Target, an ANTAR domain-containing protein from Streptomyces (possibly a single domain of it): MQGASADPVMHQAVGIVMALGRLPACSARAVLTEVSQRTTITPLRIAEFLTSWASCGELNLGIRIALEEAIRAQRRAA

Starting design, a 67-residue minibinder: SEILYKILRTTIYEQGVAYGHMFSAKDDPELSEKEKKKLVKKYKKAIKKLTKQMDIVDELIEEEENQ

A model of the two together, with the target as the first chain:
């Protein structure tokens, strides 16, 4: 149903994570996967939450913690 | 401050949008290679500018928190 619209949301989420973590695209994609695995929320839904966070300032605490830890792990691996 | 935090979020979102456009251009089968290169270059310039803006805002937040 949202196949074509899903790609832009995922692309934007990758960009958001790249900005937050100062990460290359491959690392940002790994962050989204890790957050999805840790929270058991689909990567697309995580992307939607990040886009919403940018406008409203709210992000579920569990997602925020997983995101911060995944970013830190990627920066350490670089 | 709340204003600096909002500016930071907005700048992050704008960078995400620019990346989104760039990645979509790379994946668009309707675009020629010349058109793809032109769009990618355009969005890379925007992303560089936004990165510099984020650096400035991060520094302003840090300075404010040290007051």
């Amino acid at each position: 149903m949202q196949g074509a619209s899903a790609d832009p949301v995922m692309h934007q989420a990758v960009g958001i994570v790249m900005a937050l973590g100062r990460l290359p695209a491959c690392s940002a994609r790994a962050v989204l996967t890790e957050v999805s695995q840790r929270t058991t929320i689909t990567p697309l839904r995580i992307a939607e939450f990040l886009t919403s966070w940018a406008s409203c300032g709210e992000l579920n605490l569990g997602i925020r913690i997983a995101l911060e830890e995944a970013i830190r792990a990627q920066r350490r691996a670089a | 401050s709340e204003i600096l935090y909002k500016i930071l979020r907005t700048t992050i979102y704008e960078q995400g949008v620019a990346y989104g456009h760039m990645f979509s251009a790379k994946d668009d089968p309707e675009l020629s290679e010349k058109e793809k290169k032109k769009l990618v270059k355009k969005y890379k310039k925007a992303i560089k500018k936004l990165t510099k803006q984020m650096d400035i805002v991060d520094e302003l937040i840090e300075e404010e928190e040290n007051q």

The site is mostly helical. Target residues V14, G15, M18, A19 and L20 form a largely nonpolar surface, bordered by H11, R22 and a patch around W53. On the binder's first helix, R9, I12 and Y13 cover that patch, Q15, Y19 and F23 follow the nonpolar surface, and D27 hydrogen-bonds to target H11. The second helix brings M54, D55 and D58 to target R22. All structures here, and all verdicts on binding, come from computation rather than measurement. Mutations are always in the binder, and each variant is built on the working design, the best one so far.

The first variant is I12T/Y13N/G16Y/G20A. Binder I12 rests on target L20 and W53, and Y13 on target T51 and A54, while both glycines graze the target near H11 and Q12. With these mutations, the predicted association deteriorates sharply, and no reliable bound structure emerges. Two packing side chains shrink, and a tyrosine enters where there is probably little room, but the effects cannot be separated.

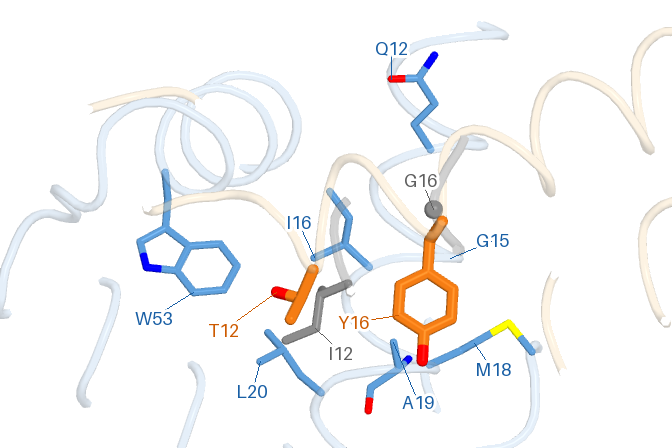
I12T and G16Y are laid onto the earlier pose, with old side chains in gray, new ones in orange, and target residues including G15, L20 and W53 in blue. These views use one predicted model apiece and draw its polar contacts as dashes; the description keeps to bonds found in a majority of the models.

Y19N/M54I changes a tyrosine lying on target G15 and M18 and a methionine lying on target A19 and R22. Predicted affinity stands far below that of the working design, and the binder cannot be placed with confidence. A glycine in a target helix leaves a shallow hollow that a ring can cover and asparagine probably cannot, though the branched isoleucine may also contribute.

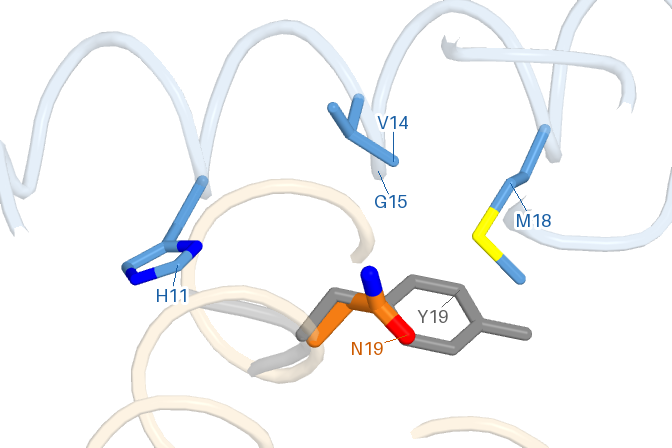
Y19N is shown with target H11, V14, G15 and M18.

F23H/M54E/D55N/D58S alters the ring that sits on target H11, V14 and M18, along with the methionine and both aspartates at target R22. Computed affinity is greatly diminished, with no dependable pose. Neutral asparagine and serine cannot form salt bridges, and histidine is more polar than phenylalanine, so two parts of the interface may suffer at once.

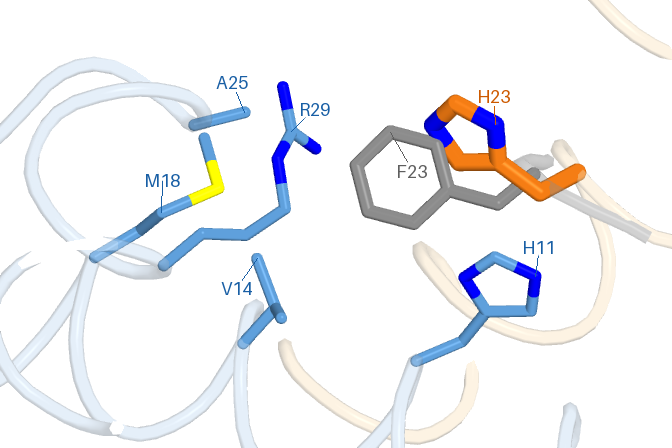
F23H is shown with target H11, V14 and M18.

In R9L/V17S, the original arginine lies against target W53 and G57, and the valine just brushes target Q12. The modelled association weakens. Binder S17 stays marginal, L9 keeps target W53 but loses G57, and binder I12 also loses W53. Leucine may be too short to span this patch as arginine does.

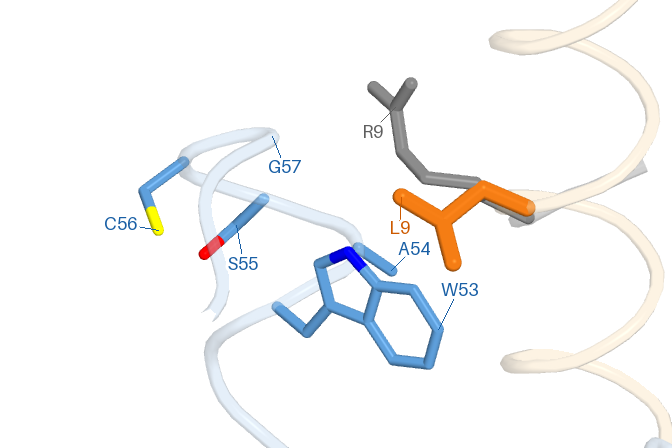
R9L appears beside target residues W53 through G57.

Y5R/R9P/F23N/S24V replaces the arginine at target W53 and the phenylalanine at target H11, V14 and M18. Binder Y5 has no steady partner, and S24 only skims target H11. Expected affinity falls far below that of the working design, and no convincing complex forms. Proline tends to break helices and asparagine gives up a broad nonpolar face; either could be responsible.

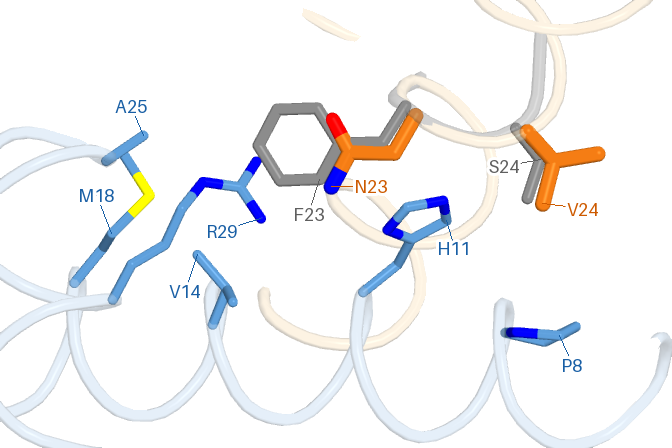
F23N and S24V are overlaid on the earlier pose near target P8, H11, V14 and M18.

M54V changes only the methionine that touches target A19 and R22. Predicted affinity is diminished. Valine loses A19 and scarcely reaches R22, and binder I12 loses target W53. The position seems to need more reach than a short, branched side chain offers, even a hydrophobic one.

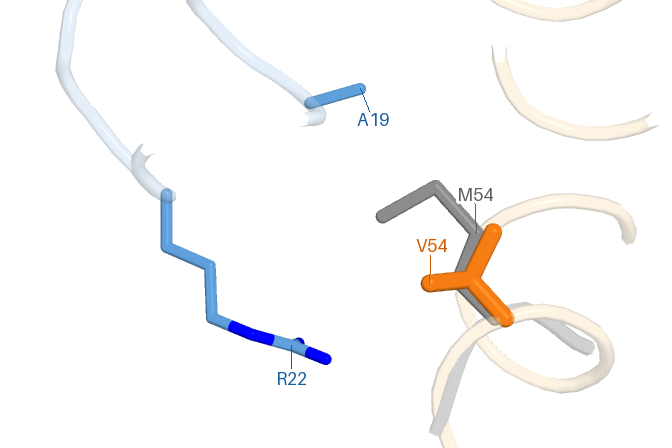
M54V is shown with target A19 and R22.

I12N/S24E/D27L/D58Y changes the isoleucine on target L20 and W53, the serine and hydrogen-bonding aspartate at target H11, and an aspartate paired with target R22. The computed association deteriorates severely, leaving no trustworthy pose. A plausible reading is mismatched chemistry: a polar amide faces a nonpolar patch, while two polar partners each lose a carboxylate.

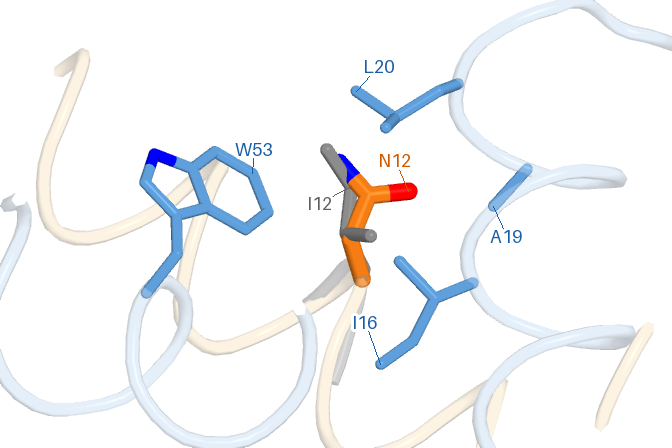
I12N is superimposed on the earlier pose among target I16, A19, L20 and W53.

I12M/Y13F changes the isoleucine against target L20 and W53 and the tyrosine against target T51 and A54. Predicted affinity stands far below that of the working design. With no reliable pose, contacts cannot explain the drop. Isoleucine's branched shape or tyrosine's hydroxyl may matter, a reminder that similar residues are not always interchangeable.

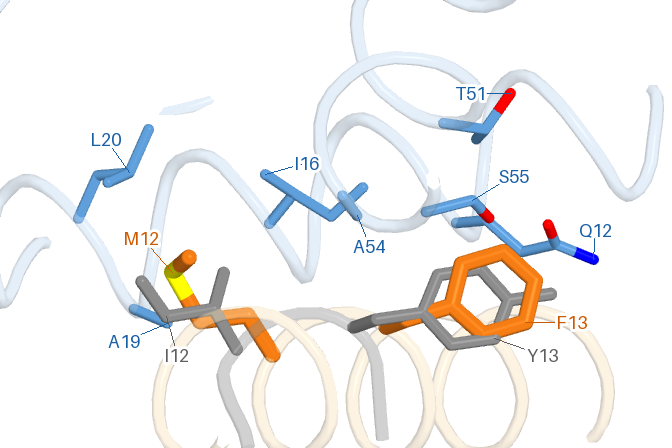
I12M and Y13F are shown with target I16, L20, T51 and A54.

D58E adds a methylene to an aspartate that forms a salt bridge with target R22. Predicted affinity is improved, and this variant becomes the working design. Binder E58 makes the same salt bridge. Its extra length may allow a more relaxed approach to the arginine, and glutamate also generally suits a helix better than aspartate does.

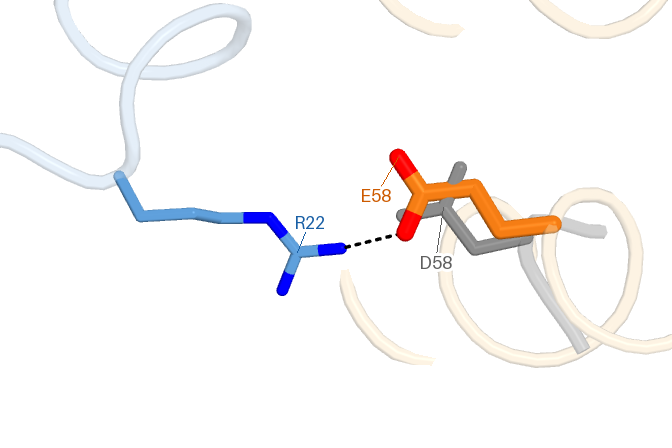
D58E is shown beside target R22.

G16H/E58Q changes that glutamate at target R22 and a glycine lightly touching target H11, Q12, G15 and I16. The modelled association deteriorates sharply, and the binder finds no credible placement. Glutamine keeps the length but removes the charge, while histidine may crowd the target helix. Crowding would also fit the earlier G16Y variant, although neither isolates binder position 16.

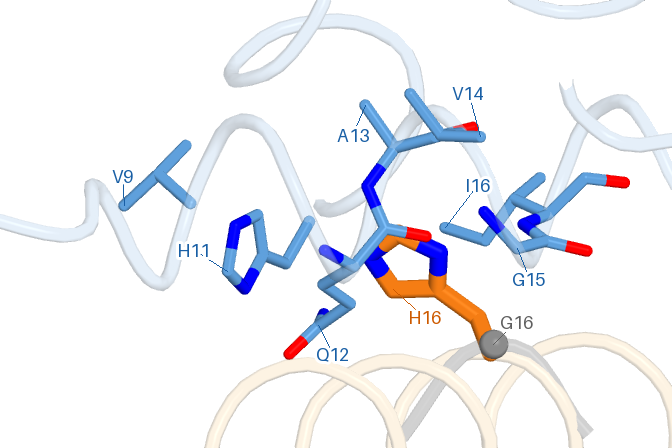
G16H is laid onto the earlier pose against target H11, Q12, G15 and I16.

I3E/Q15E puts glutamates in place of an isoleucine with no steady target contact and a glutamine resting on target A19. Computed affinity stands above that of the working design, so both mutations are carried forward. Binder E3 has no steady partner, E15 still rests on A19, and I12 loses a contact it had acquired with target I16. These contacts do not explain the gain, and neither mutation can take sole credit.

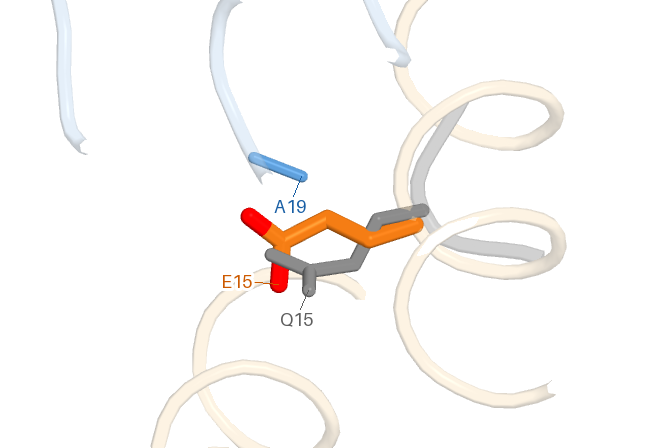
Q15E is shown with target A19.

V17Q replaces a valine that, in the working design, now sits against target Q12. Expected affinity is diminished. The new glutamine only grazes Q12, suggesting that a compact nonpolar group fits against that residue better than a flexible amide does.

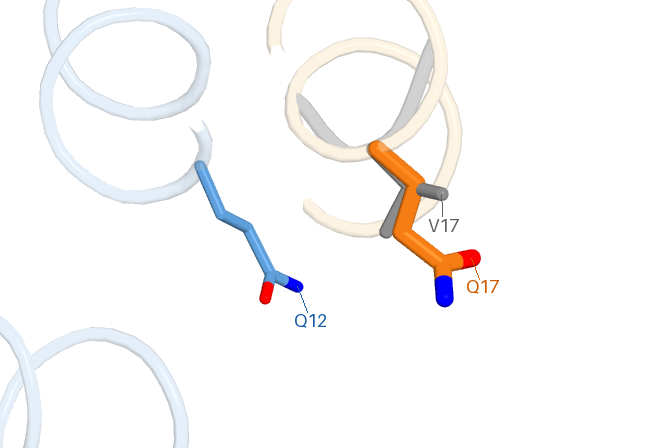
V17Q appears next to target Q12.

E15D shortens the glutamate lying on target A19 while keeping its charge. The predicted association deteriorates greatly. Aspartate still touches A19, so the contacts leave the size of the loss unexplained. Charge alone is evidently insufficient; glutamate's reach or its stronger preference for helices may be what counts.

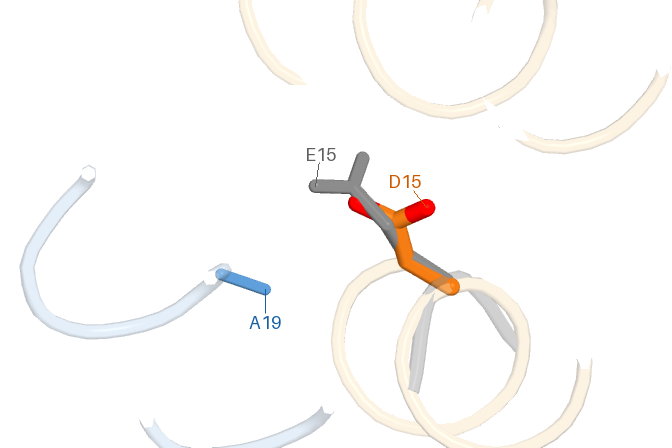
E15D is shown beside target A19.

R9L, now on its own, replaces the arginine on target W53 and G57. Modelled affinity stands below that of the working design. Leucine touches target W53 and A54 but not G57, and binder I12 again loses W53. R9L therefore lowers the prediction without V17S, perhaps because arginine helps seat the neighboring turn of the binder helix.

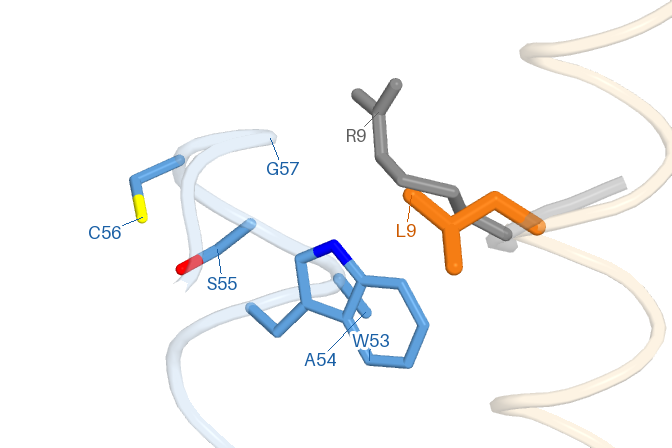
R9L is shown with target W53, A54 and G57.

E15D/V17D/Y19Q/F23I changes the residues lying, respectively, on target A19, on Q12, on G15 and M18, and on H11, V14 and M18. Predicted affinity is diminished. Binder D15 and Q19 keep their partners, while I23 loses target M18. Binder D17 and S24 gain hydrogen bonds to target Q12 and H11, and binder Y13 reaches target I16. The loss is smaller than with E15D alone, so these new contacts may partly compensate.

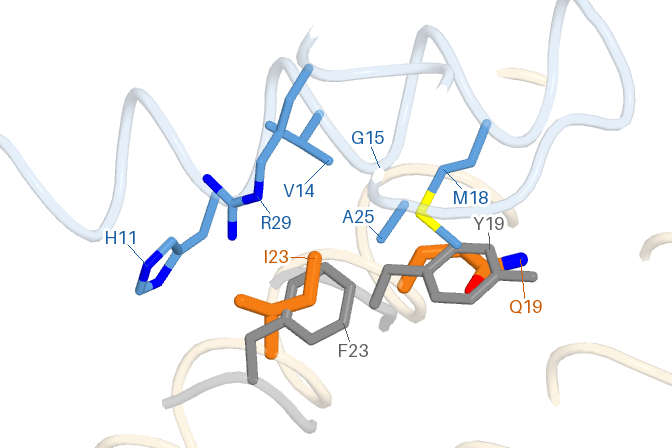
F23I and Y19Q are shown with target H11, V14, G15 and M18.

Y5E/K34E/L39K/M54K changes three residues without steady target contacts, plus the methionine on target A19 and R22. The computed association improves, and all four mutations enter the working design. Binder K54 hydrogen-bonds to the backbone of target A19 and lies along R22 despite their like charges. Binder I12 gains target A19, and Y13 gains target I16. Lysine plausibly offers methionine's reach with an added donor, while binder D55 and E58 may temper the repulsion. The other three mutations could contribute as well.

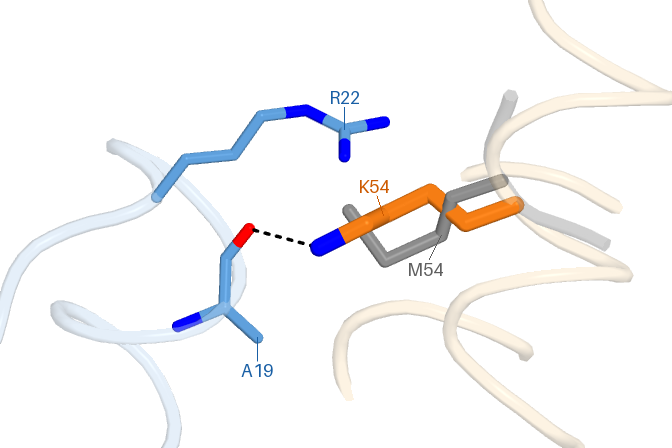
M54K is shown with target A19 and R22.

R9W replaces an arginine that now hydrogen-bonds to the backbone of target W53 and A54 and lies against both, as well as G57. Predicted affinity stands below that of the working design. Tryptophan keeps only the packing on W53, while binder I12 and V17 lose target W53 and Q12, respectively. Bulk apparently cannot replace a flexible chain tipped with hydrogen-bond donors.

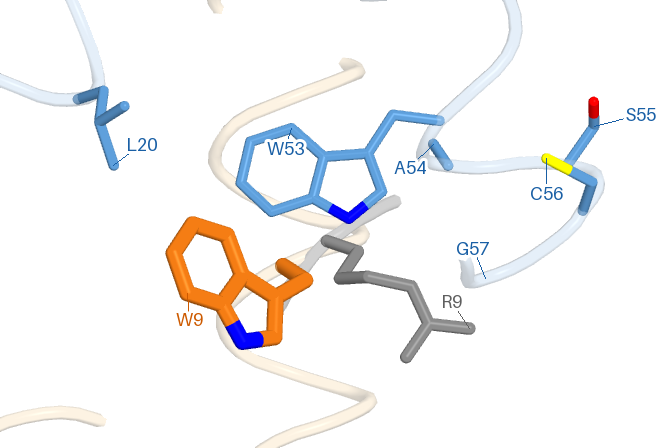
R9W appears with target L20, W53, A54 and G57.

R9V/Y19R changes the same backbone-binding arginine and the tyrosine over target G15 and M18. Computed affinity is diminished. Binder V9 touches only target A54, and binder I12 and V17 again lose target W53 and Q12. Binder R19 keeps the tyrosine's partners, so the contacts point toward position 9, though a cost from Y19R cannot be excluded.

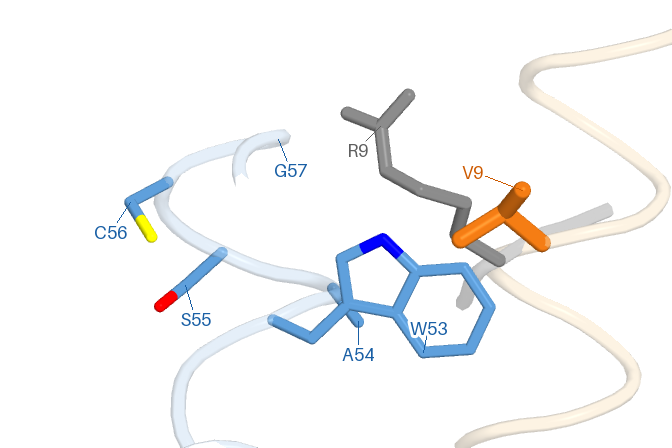
R9V is shown beside target residues W53 through G57.

E34K/K54Q restores lysine at a position with no steady target contact and replaces the lysine at target A19 and R22. The predicted association holds about level, and the working design stays as it is. Binder Q54 keeps the backbone hydrogen bond and the packing on R22 without the like charge, while binder Y13 loses target I16. Length and a donor seem to matter more at position 54 than positive charge.

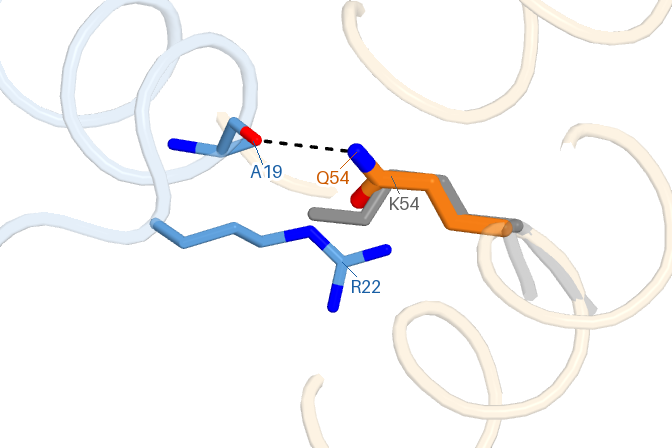
K54Q is shown with target A19 and R22.

The best design overall carries I3E/Y5E/Q15E/K34E/L39K/M54K/D58E. It is predicted to bind far better than the starting design, and its interface is modelled with confidence.

Final sequence: SEELEKILRTTIYEEGVAYGHMFSAKDDPELSEEEKKKKVKKYKKAIKKLTKQKDIVEELIEEEENQ

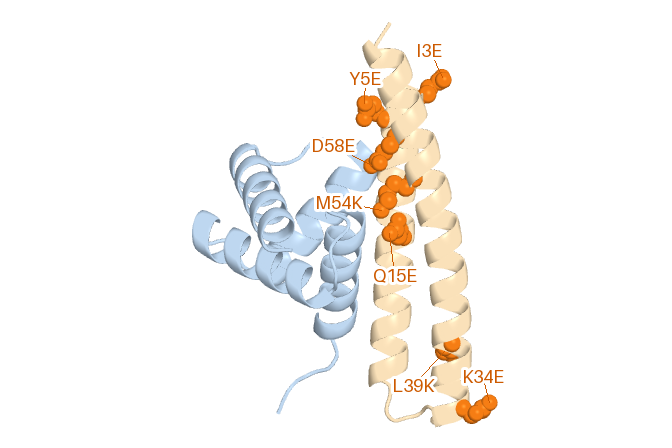
The whole final complex is shown with the target in pale blue, the binder in pale orange, and side chains that differ from the start as orange spheres.

On the binder's first helix, the predictions favor arginine at position 9, where it reaches the backbone of target W53 and A54. Glutamate suits position 15 against target A19, and valine suits position 17 against target Q12. Binder I12 and Y13 cover the surface around target L20 and A54, binder Y19 and F23 lay rings around target M18, and binder D27 hydrogen-bonds to target H11. These five appear worth keeping, though they were only changed in combinations.

On the second helix, the predictions favor acids facing target R22, with aspartate retained at 55 and glutamate preferred at 58. Position 54 appears to suit a long side chain, such as lysine or glutamine, that can donate a hydrogen bond to the backbone of target A19. The predictions disfavor hydrophobic replacements at binder position 9, aspartate at 15, glutamine at 17 and valine at 54. More tentatively, they argue against bulk at 16, proline within the first helix, and neutralizing the acids that face target R22.